Design review of a nanobody against a DUF4928 protein

The target is a DUF4928 domain-containing protein from Enterobacteriaceae, possibly represented here by a single domain. The site spans two helical stretches and an adjoining loop, mixing hydrophobic and charged side chains.

Target sequence: MDREGAFQVGTTAFQVTTAPMEKLISHCIKIKRAGYRPVILTLESKVIAARQLADNVGMSELIAIQAAETFIGNNIEEIAIYDGDKIRESLARLIHLL

Starting nanobody: EVQLVESGGGLVQPGGSLRLSCAASGRTSDLKVMAWFRQAPGQEREFVAGIHLEIGHTLYADSVRGRFTNSRDNSKNTLYLQMNSLRAEDTAVYYCAAINSFSGGSVFSASGYDYWGQGTLVTVSS

Here is the predicted structure of the unmutated complex.
């Protein structure tokens, strides 16, 4: 699996990658089947490619794809309050590459 | 080794309803998507509606959204297309199609599909 990390907040399962690939989309289908909401966090430069991969398999409405930079900025307080260790580990590799 | 057999086509007046069926048989356990395409004379096959079998997510072309409904009988491997509020522009041969393996094509394009039925004609005419 081409994934740098993963973490879960409530029913949302975040998949963190620098290189989105079809295997990750297939994994997100399994996450959705299990009743969770899949979200891919990736580099801003990879967001369009990730959306195209999801669209090709008809999953663009069910898989959210976000730039990690935007996610960190929008969610910094929630990350700090509730469960920072796994989230910070997953995101640290992406932040380092920025 | 998957066979798809459509049924339910026919002649119907504008505003009418029709239900198409597609029975899948053979090695169906690995199918990922089943869909309906349609082809009017002189046109290419166009996507109408589909269902992602693993999760039950339905997909619709904008031209049919709100009028057509995909559904599935899991126990029979049968895909249904309920067509309501039919219009003359819905006249076409309707094909059932299925994807066994995603191979880089789009689920919205005929070239992405591995298996095809023979087609069933729907004519909407007053």
């Amino acid at each position: 699996m081409d994934r740098e990390g993963a973490f879960q907040v409530g029913t949302t399962a975040f998949q963190v990658t620098t290189a989105p690939m079809e295997k990750l989309i297939s994994h997100c289908i399994k996450i959705k089947r299990a009743g969770y909401r899949p979200v891919i966090l990736t580099l801003e430069s990879k967001v369009i490619a990730a959306r195209q991969l999801a669209d090709n398999v008809g999953m663009s409405e069910l898989i959210a794809i976000q730039a990690a930079e935007t996610f960190i900025g929008n969610n910094i307080e929630e990350i700090a309050i509730y469960d920072g260790d796994k989230i910070r580990e997953s995101l640290a590799r992406l932040i380092h590459l920025l | 080794e998957v066979q798809l057999v459509e049924s339910g086509g026919g002649l119907v007046q504008p505003g009418g309803s029709l239900r198409l069926s597609c029975a899948a048989s053979g090695r169906t356990s690995d199918l990922k998507v089943m869909a309906w395409f349609r082809q009017a004379p002189g046109q290419e096959r166009e996507f109408v509606a589909g269902i992602h079998l693993e999760i039950g997510h339905t997909l619709y072309a904008d031209s049919v959204r709100g009028r057509f409904t995909n559904s599935r009988d899991n126990s029979k491997n049968t895909l249904y297309l309920q067509m309501n509020s039919l219009r003359a522009e819905d006249t076409a041969v309707y094909y059932c199609a299925a994807i066994n393996s995603f191979s880089g094509g789009s689920v919205f394009s005929a070239s992405g599909y591995d298996y095809w039925g023979q087609g069933t004609l729907v004519t909407v005419s007053s």

Residues are numbered sequentially along each chain, without an antibody numbering scheme. At the start, the nanobody's CDR2 lay against target Ile29, Lys32 and Arg33 and the loop residues Gly58, Met59 and Leu62, while CDR3 met target Asn56 and Val57. All structures and effects described here came from computation, not experiment. Every mutation was in the nanobody, and each design was built on and compared with the best so far, the incumbent.

The first design combined E54Y and L59H in CDR2. Glu54 had touched target Ile29 and formed a salt bridge with Arg33, and Leu59 had rested on target Gly58. Predicted affinity was lower. Tyr54 kept the packing and made a backbone hydrogen bond with Arg33, while His59 still met Gly58. Losing the charge pair may have outweighed new packing elsewhere, though His59 could share the blame.

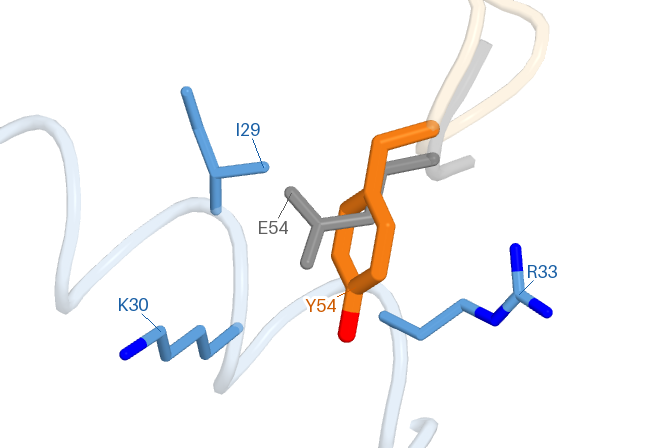
E54Y near target Ile29, Lys30 and Arg33, with the old side chain gray, the new one orange and the target blue. Throughout, dashed lines are the polar contacts of just the one model drawn; a bond that most other predictions lack is treated as absent in the text.

Next came V33F in CDR1 and H57Y in CDR2. Val33 had no steady target contact, whereas His57 leaned on target Leu62. Predicted affinity rose, and this design became the incumbent. Tyr57 stayed on Leu62, Phe33 remained out of contact, and Glu54 lost its touch on target Ile29. A larger aromatic ring may cover leucine better, but an indirect effect of Phe33 was also possible.

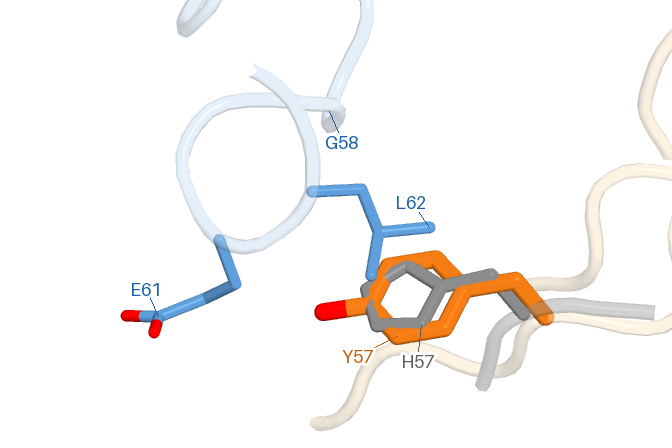
H57Y beside target Gly58, Glu61 and Leu62.

K32L in CDR1 and L53P in CDR2 replaced two residues without steady target contacts. Predicted affinity was essentially unchanged, so the incumbent stayed. Neither new residue engaged the target, which probably explains the indifference, although the nanobody's Phe102 lost contact with target Ile29.

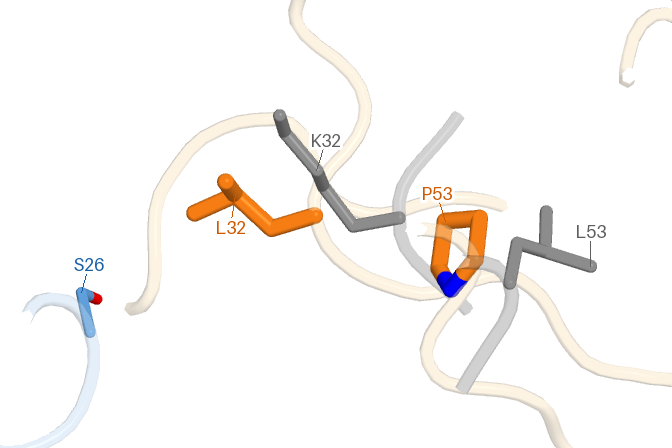
K32L and L53P, with target Ser26.

G105H and V107T altered CDR3. Gly105 had only grazed target Asn56, while Val107 made a backbone-to-backbone hydrogen bond with it and packed against Val57. The pair lowered predicted affinity. The nanobody shifted, leaving His105 brushing target Asp55 and Thr107 on Gly58, without the backbone bond or the Glu54 salt bridge. Threonine is shaped like valine but more polar, so it may suit Val57 less well; alternatively, histidine may have distorted the loop.

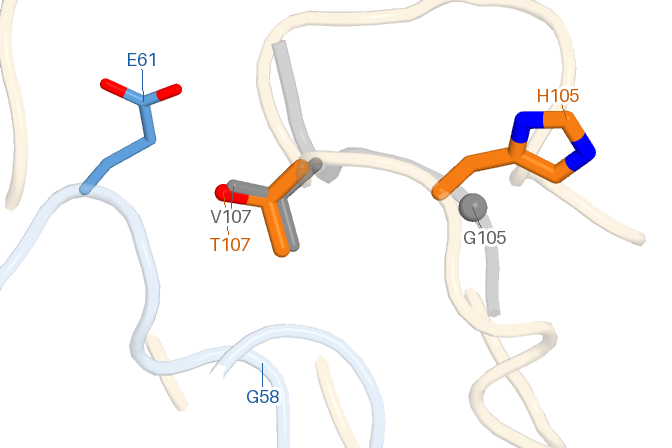
V107T and G105H near target Gly58 and Glu61, with the old binder overlaid on the new pose.

Y57L was paired with G104Q. Tyr57 had covered target Leu62, and CDR3's Gly104 had made a backbone hydrogen bond to target Glu22. Predicted affinity fell sharply, and the nanobody could not be placed reliably, so no new contacts could be read. Leucine lacks the flat ring, and glutamine may not fit a backbone shape that glycine allows.

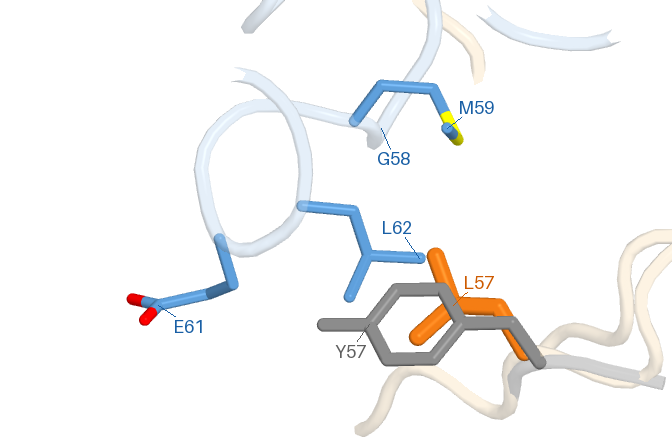
Y57L on the incumbent's pose, near target Gly58, Met59, Glu61 and Leu62.

Y57W and F102T changed the tyrosine on target Leu62 and the CDR3 phenylalanine lying across target Ile29 and Val57. The result was a much lower predicted affinity, with no dependable binding mode. Threonine probably left that hydrophobic patch poorly covered, and tryptophan may have been too bulky.

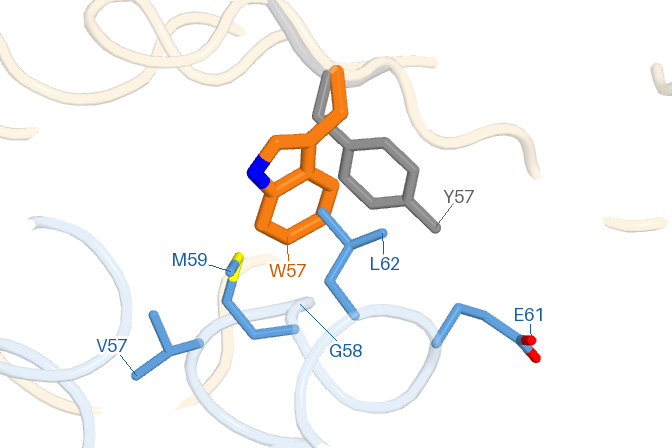
Y57W on the incumbent's pose, beside target Val57, Gly58, Met59 and Leu62.

E54G and F102R replaced the salt-bridge partner of target Arg33 and the ring on target Ile29 and Val57. Predicted affinity dropped steeply, and the placement was uncertain. Glycine cannot form the charge pair, while arginine would bring positive charge to a greasy patch on an already basic helix. Either could have been enough.

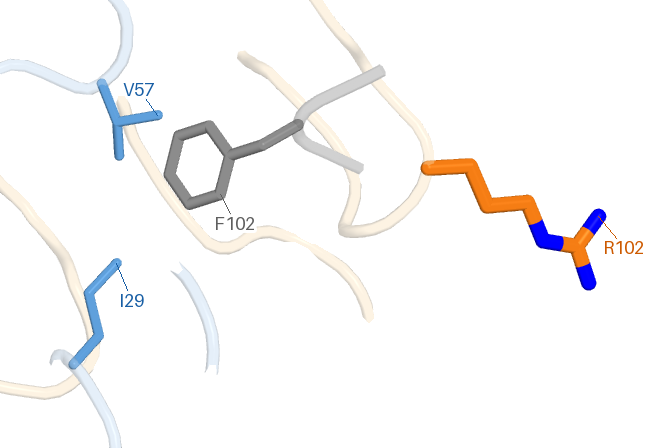
F102R on the incumbent's pose, facing target Ile29 and Val57.

I55M came with G105D. CDR2's Ile55 had nestled among target Lys32, Arg33 and Met59, and Gly105 had skimmed target Asn56. This design had far lower predicted affinity and no convincing pose. Flexible methionine may fill the space less snugly than branched isoleucine, and aspartate may have constrained CDR3 or been repelled by target Asp55.

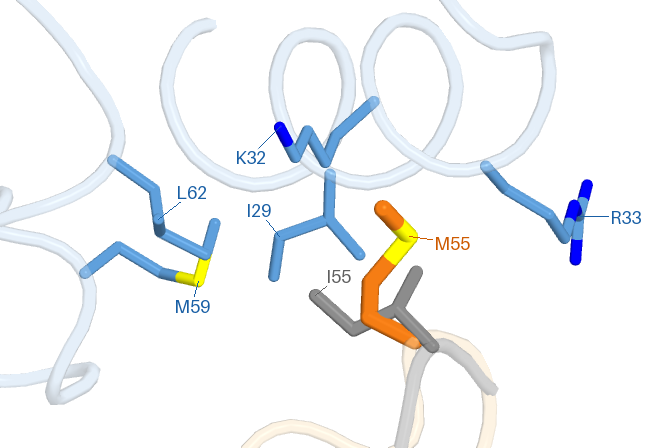
I55M on the incumbent's pose, among target Ile29, Lys32, Arg33 and Met59.

F102P and V107A changed two residues that packed on target Val57, the first also reaching Ile29 and the second bonding to the Asn56 backbone. A large loss of predicted affinity followed, and no reliable complex emerged. Both replacements remove hydrophobic surface, and proline also restricts the backbone, which plausibly undermined the grip of CDR3.

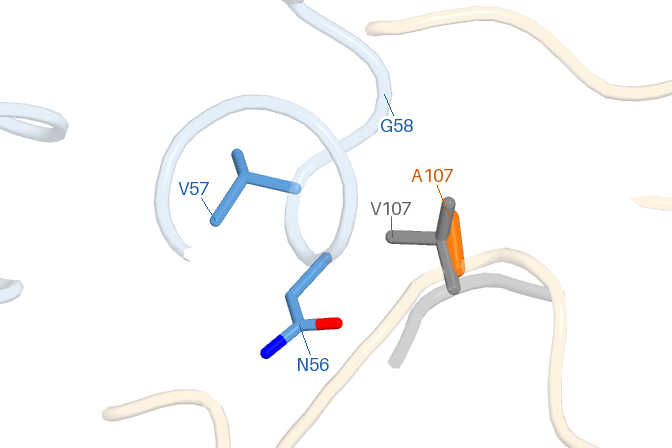
V107A on the incumbent's pose, near target Asn56, Val57 and Gly58.

In the design with E54T and F108D, the outgoing glutamate had paired with target Arg33, and the CDR3 phenylalanine had lain over target Gly58. Predicted affinity was much lower, with the pose unresolved. Threonine gives up the charge pair, and aspartate would replace a broad ring with a negative charge near target Asp55, both likely costs.

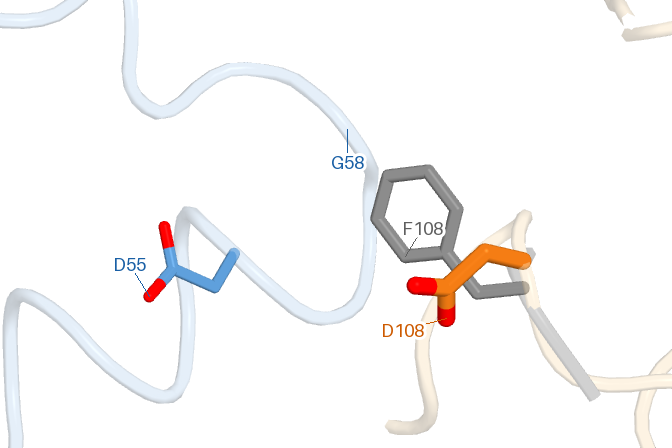
F108D on the incumbent's pose, near target Asp55 and Gly58.

S106Y and V107M changed neighbors in CDR3. Ser106 had sat against target Asn56, and Val107 had supplied the backbone bond to it and packing on Val57. Predicted affinity fell a long way, leaving no trustworthy pose. Larger side chains may have prevented the close approach that backbone pairing needs.

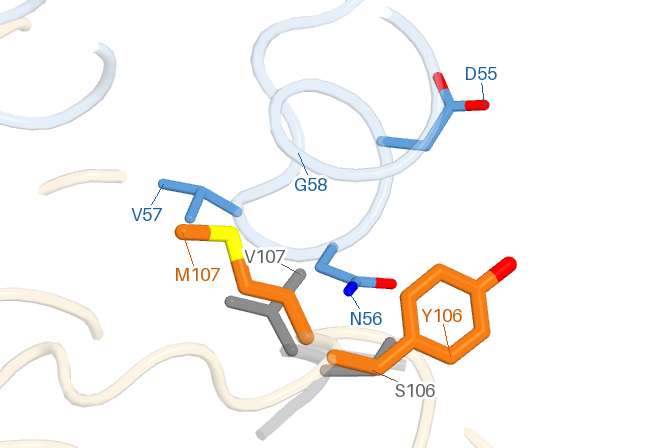
S106Y and V107M on the incumbent's pose, along target Asp55, Asn56, Val57 and Gly58.

G104Y and S106L replaced the glycine bonded to target Glu22 and the serine against target Asn56. Here predicted affinity was far lower, and the contacts could not be assigned with confidence. This stretch of CDR3 may have little room for bulk, although neither position was tested alone.

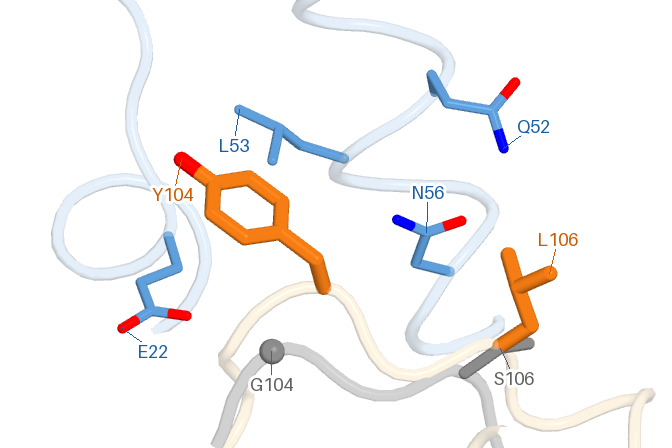
G104Y and S106L near target Glu22, Gln52, Leu53 and Asn56.

K32L returned alongside F108Y. The nanobody's Lys32 had no steady contact, and Phe108 had covered target Gly58. Predicted affinity was higher, making this the incumbent. Leu32 stayed out of contact and Tyr108 remained on Gly58, whose lack of a side chain lets a ring lie close. The earlier neutral result with K32L hinted that tyrosine mattered more, but L53P had confounded that test, and no new contact explained the gain.

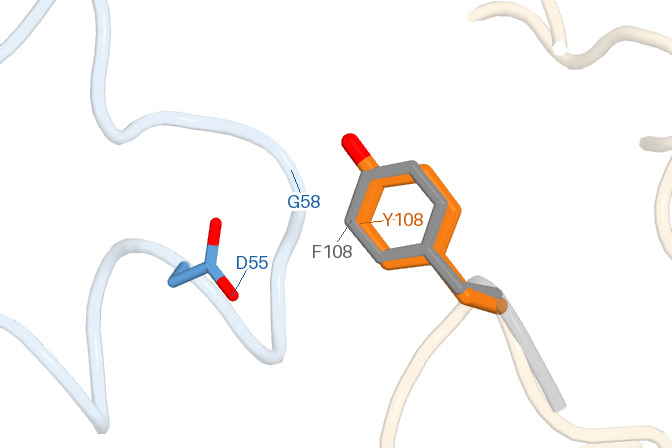
F108Y beside target Asp55 and Gly58.

H52F was combined with S103K. CDR2's His52 had hydrogen-bonded to the backbone of target Val57 and packed on Val57 and Met59, while CDR3's Ser103 had just brushed target Glu22. Predicted affinity declined sharply, and no pose was credible. Phenylalanine's ring cannot make that hydrogen bond, a likely cost. Lysine might also have disturbed CDR3, despite the acidic residue nearby.

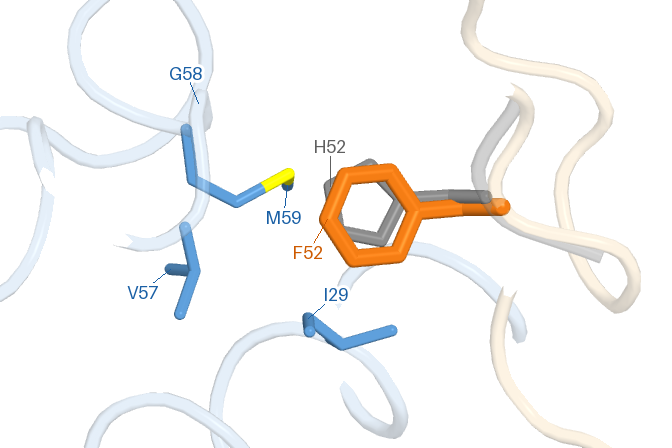
H52F near target Ile29, Val57, Gly58 and Met59.

G56D in CDR2 and Y113L in CDR3 changed positions with no steady hold on the target. The design had higher predicted affinity and took over as incumbent. Neither new residue made a steady contact, but Tyr57 gained packing on target Met59, and Ser106 gained a hydrogen bond to the target's Asn56 backbone. One or both mutations may have helped by adjusting the loops.

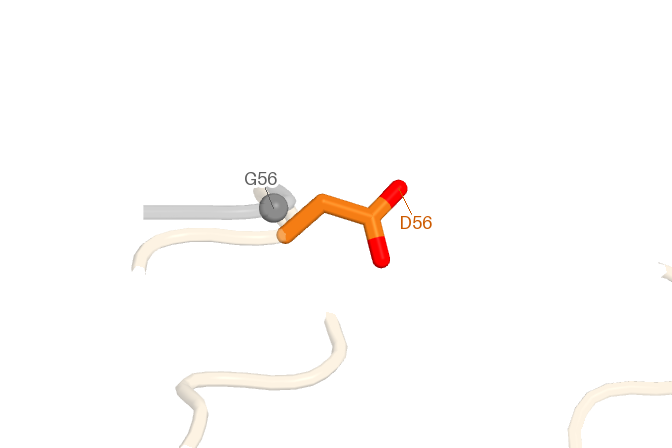
G56D, with no target residue close enough to be drawn.

H52W and E54Y followed. His52 had bonded to the target's Val57 backbone and touched Val57 and Met59, and Glu54 by now formed salt bridges with both target Lys30 and Arg33. Predicted affinity stayed about level, and the incumbent was retained. Trp52 kept histidine's contacts, presumably bonding through its ring NH, and added target Ile25. Tyr54 touched only target Ile29. Extra packing, with Phe102 moving from Ile29 to target Ile25 and Leu53, may have offset the lost salt bridges and reduced coverage of Met59.

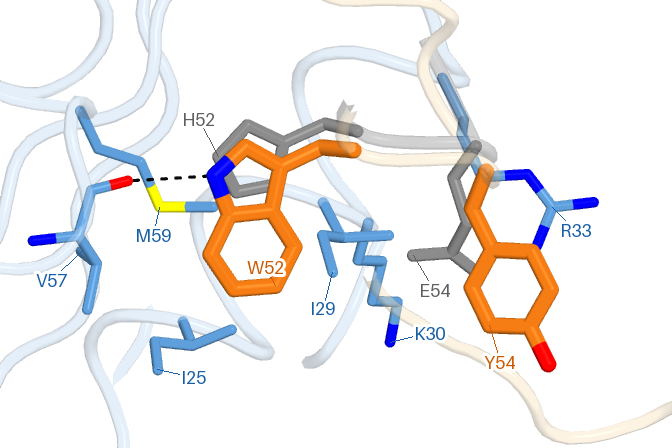
H52W and E54Y among target Ile25, Ile29, Lys30, Arg33, Val57 and Met59.

Y57V and L59I put beta-branched side chains into CDR2, where Tyr57 had covered target Met59 and Leu62 and Leu59 had rested on target Gly58. Predicted affinity was much lower. The pose shifted: the new valine reached only Leu62, Ile59 scarcely met target Val57 and Gly58, and Glu54 lost its bridge to target Lys30. Reduced coverage of the target loop probably loosened the fit.

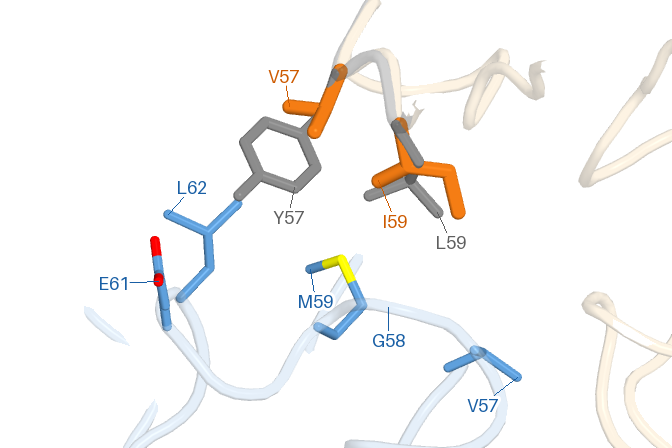
Y57V and L59I near target Val57, Gly58, Met59, Glu61 and Leu62.

The best design overall was the one completed by G56D and Y113L, which also carried V33F, H57Y, K32L and F108Y. Its predicted affinity was far higher than that of the starting nanobody, and its modelled interface was moderately confident.

Final nanobody: EVQLVESGGGLVQPGGSLRLSCAASGRTSDLLFMAWFRQAPGQEREFVAGIHLEIDYTLYADSVRGRFTNSRDNSKNTLYLQMNSLRAEDTAVYYCAAINSFSGGSVYSASGLDYWGQGTLVTVSS

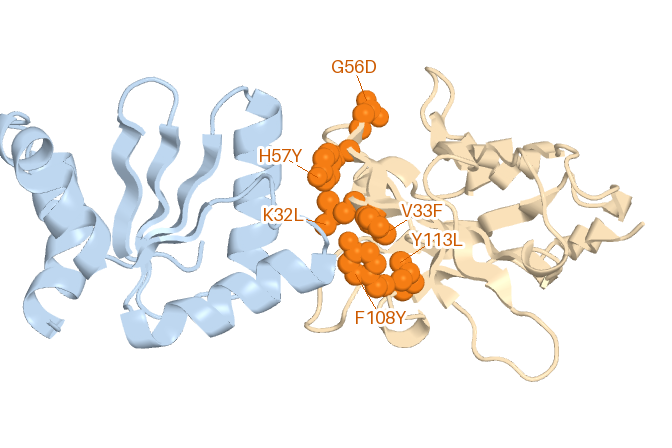
The final complex, with the target pale blue, the nanobody pale orange and side chains differing from the start as orange spheres.

Because mutations came in pairs, individual preferences remain inferences. In CDR2, the predictions favored a hydrogen-bonding ring at position 52, histidine or possibly tryptophan, against the target's Val57 backbone. They favored Glu54 opposite target Lys30 and Arg33, although extra packing seemed able to compensate for its loss. Ile55 suited the surface formed by target Ile29, Lys32, Arg33 and Met59, as Tyr57 did target Met59 and Leu62, and Leu59 target Gly58.

In CDR3, they favored Phe102 across target Ile29 and Val57, small residues from 104 to 106, Val107 paired with the target's Asn56 backbone, and an aromatic ring at 108, with tyrosine in the best design, over target Gly58. Noncontacting CDR positions were worth varying, since every gain included at least one. The predictions argued against shrinking or charging the hydrophobic contacts, putting aliphatic residues at nanobody position 57, and crowding the CDR3 segment that runs between target Glu22 and Asn56.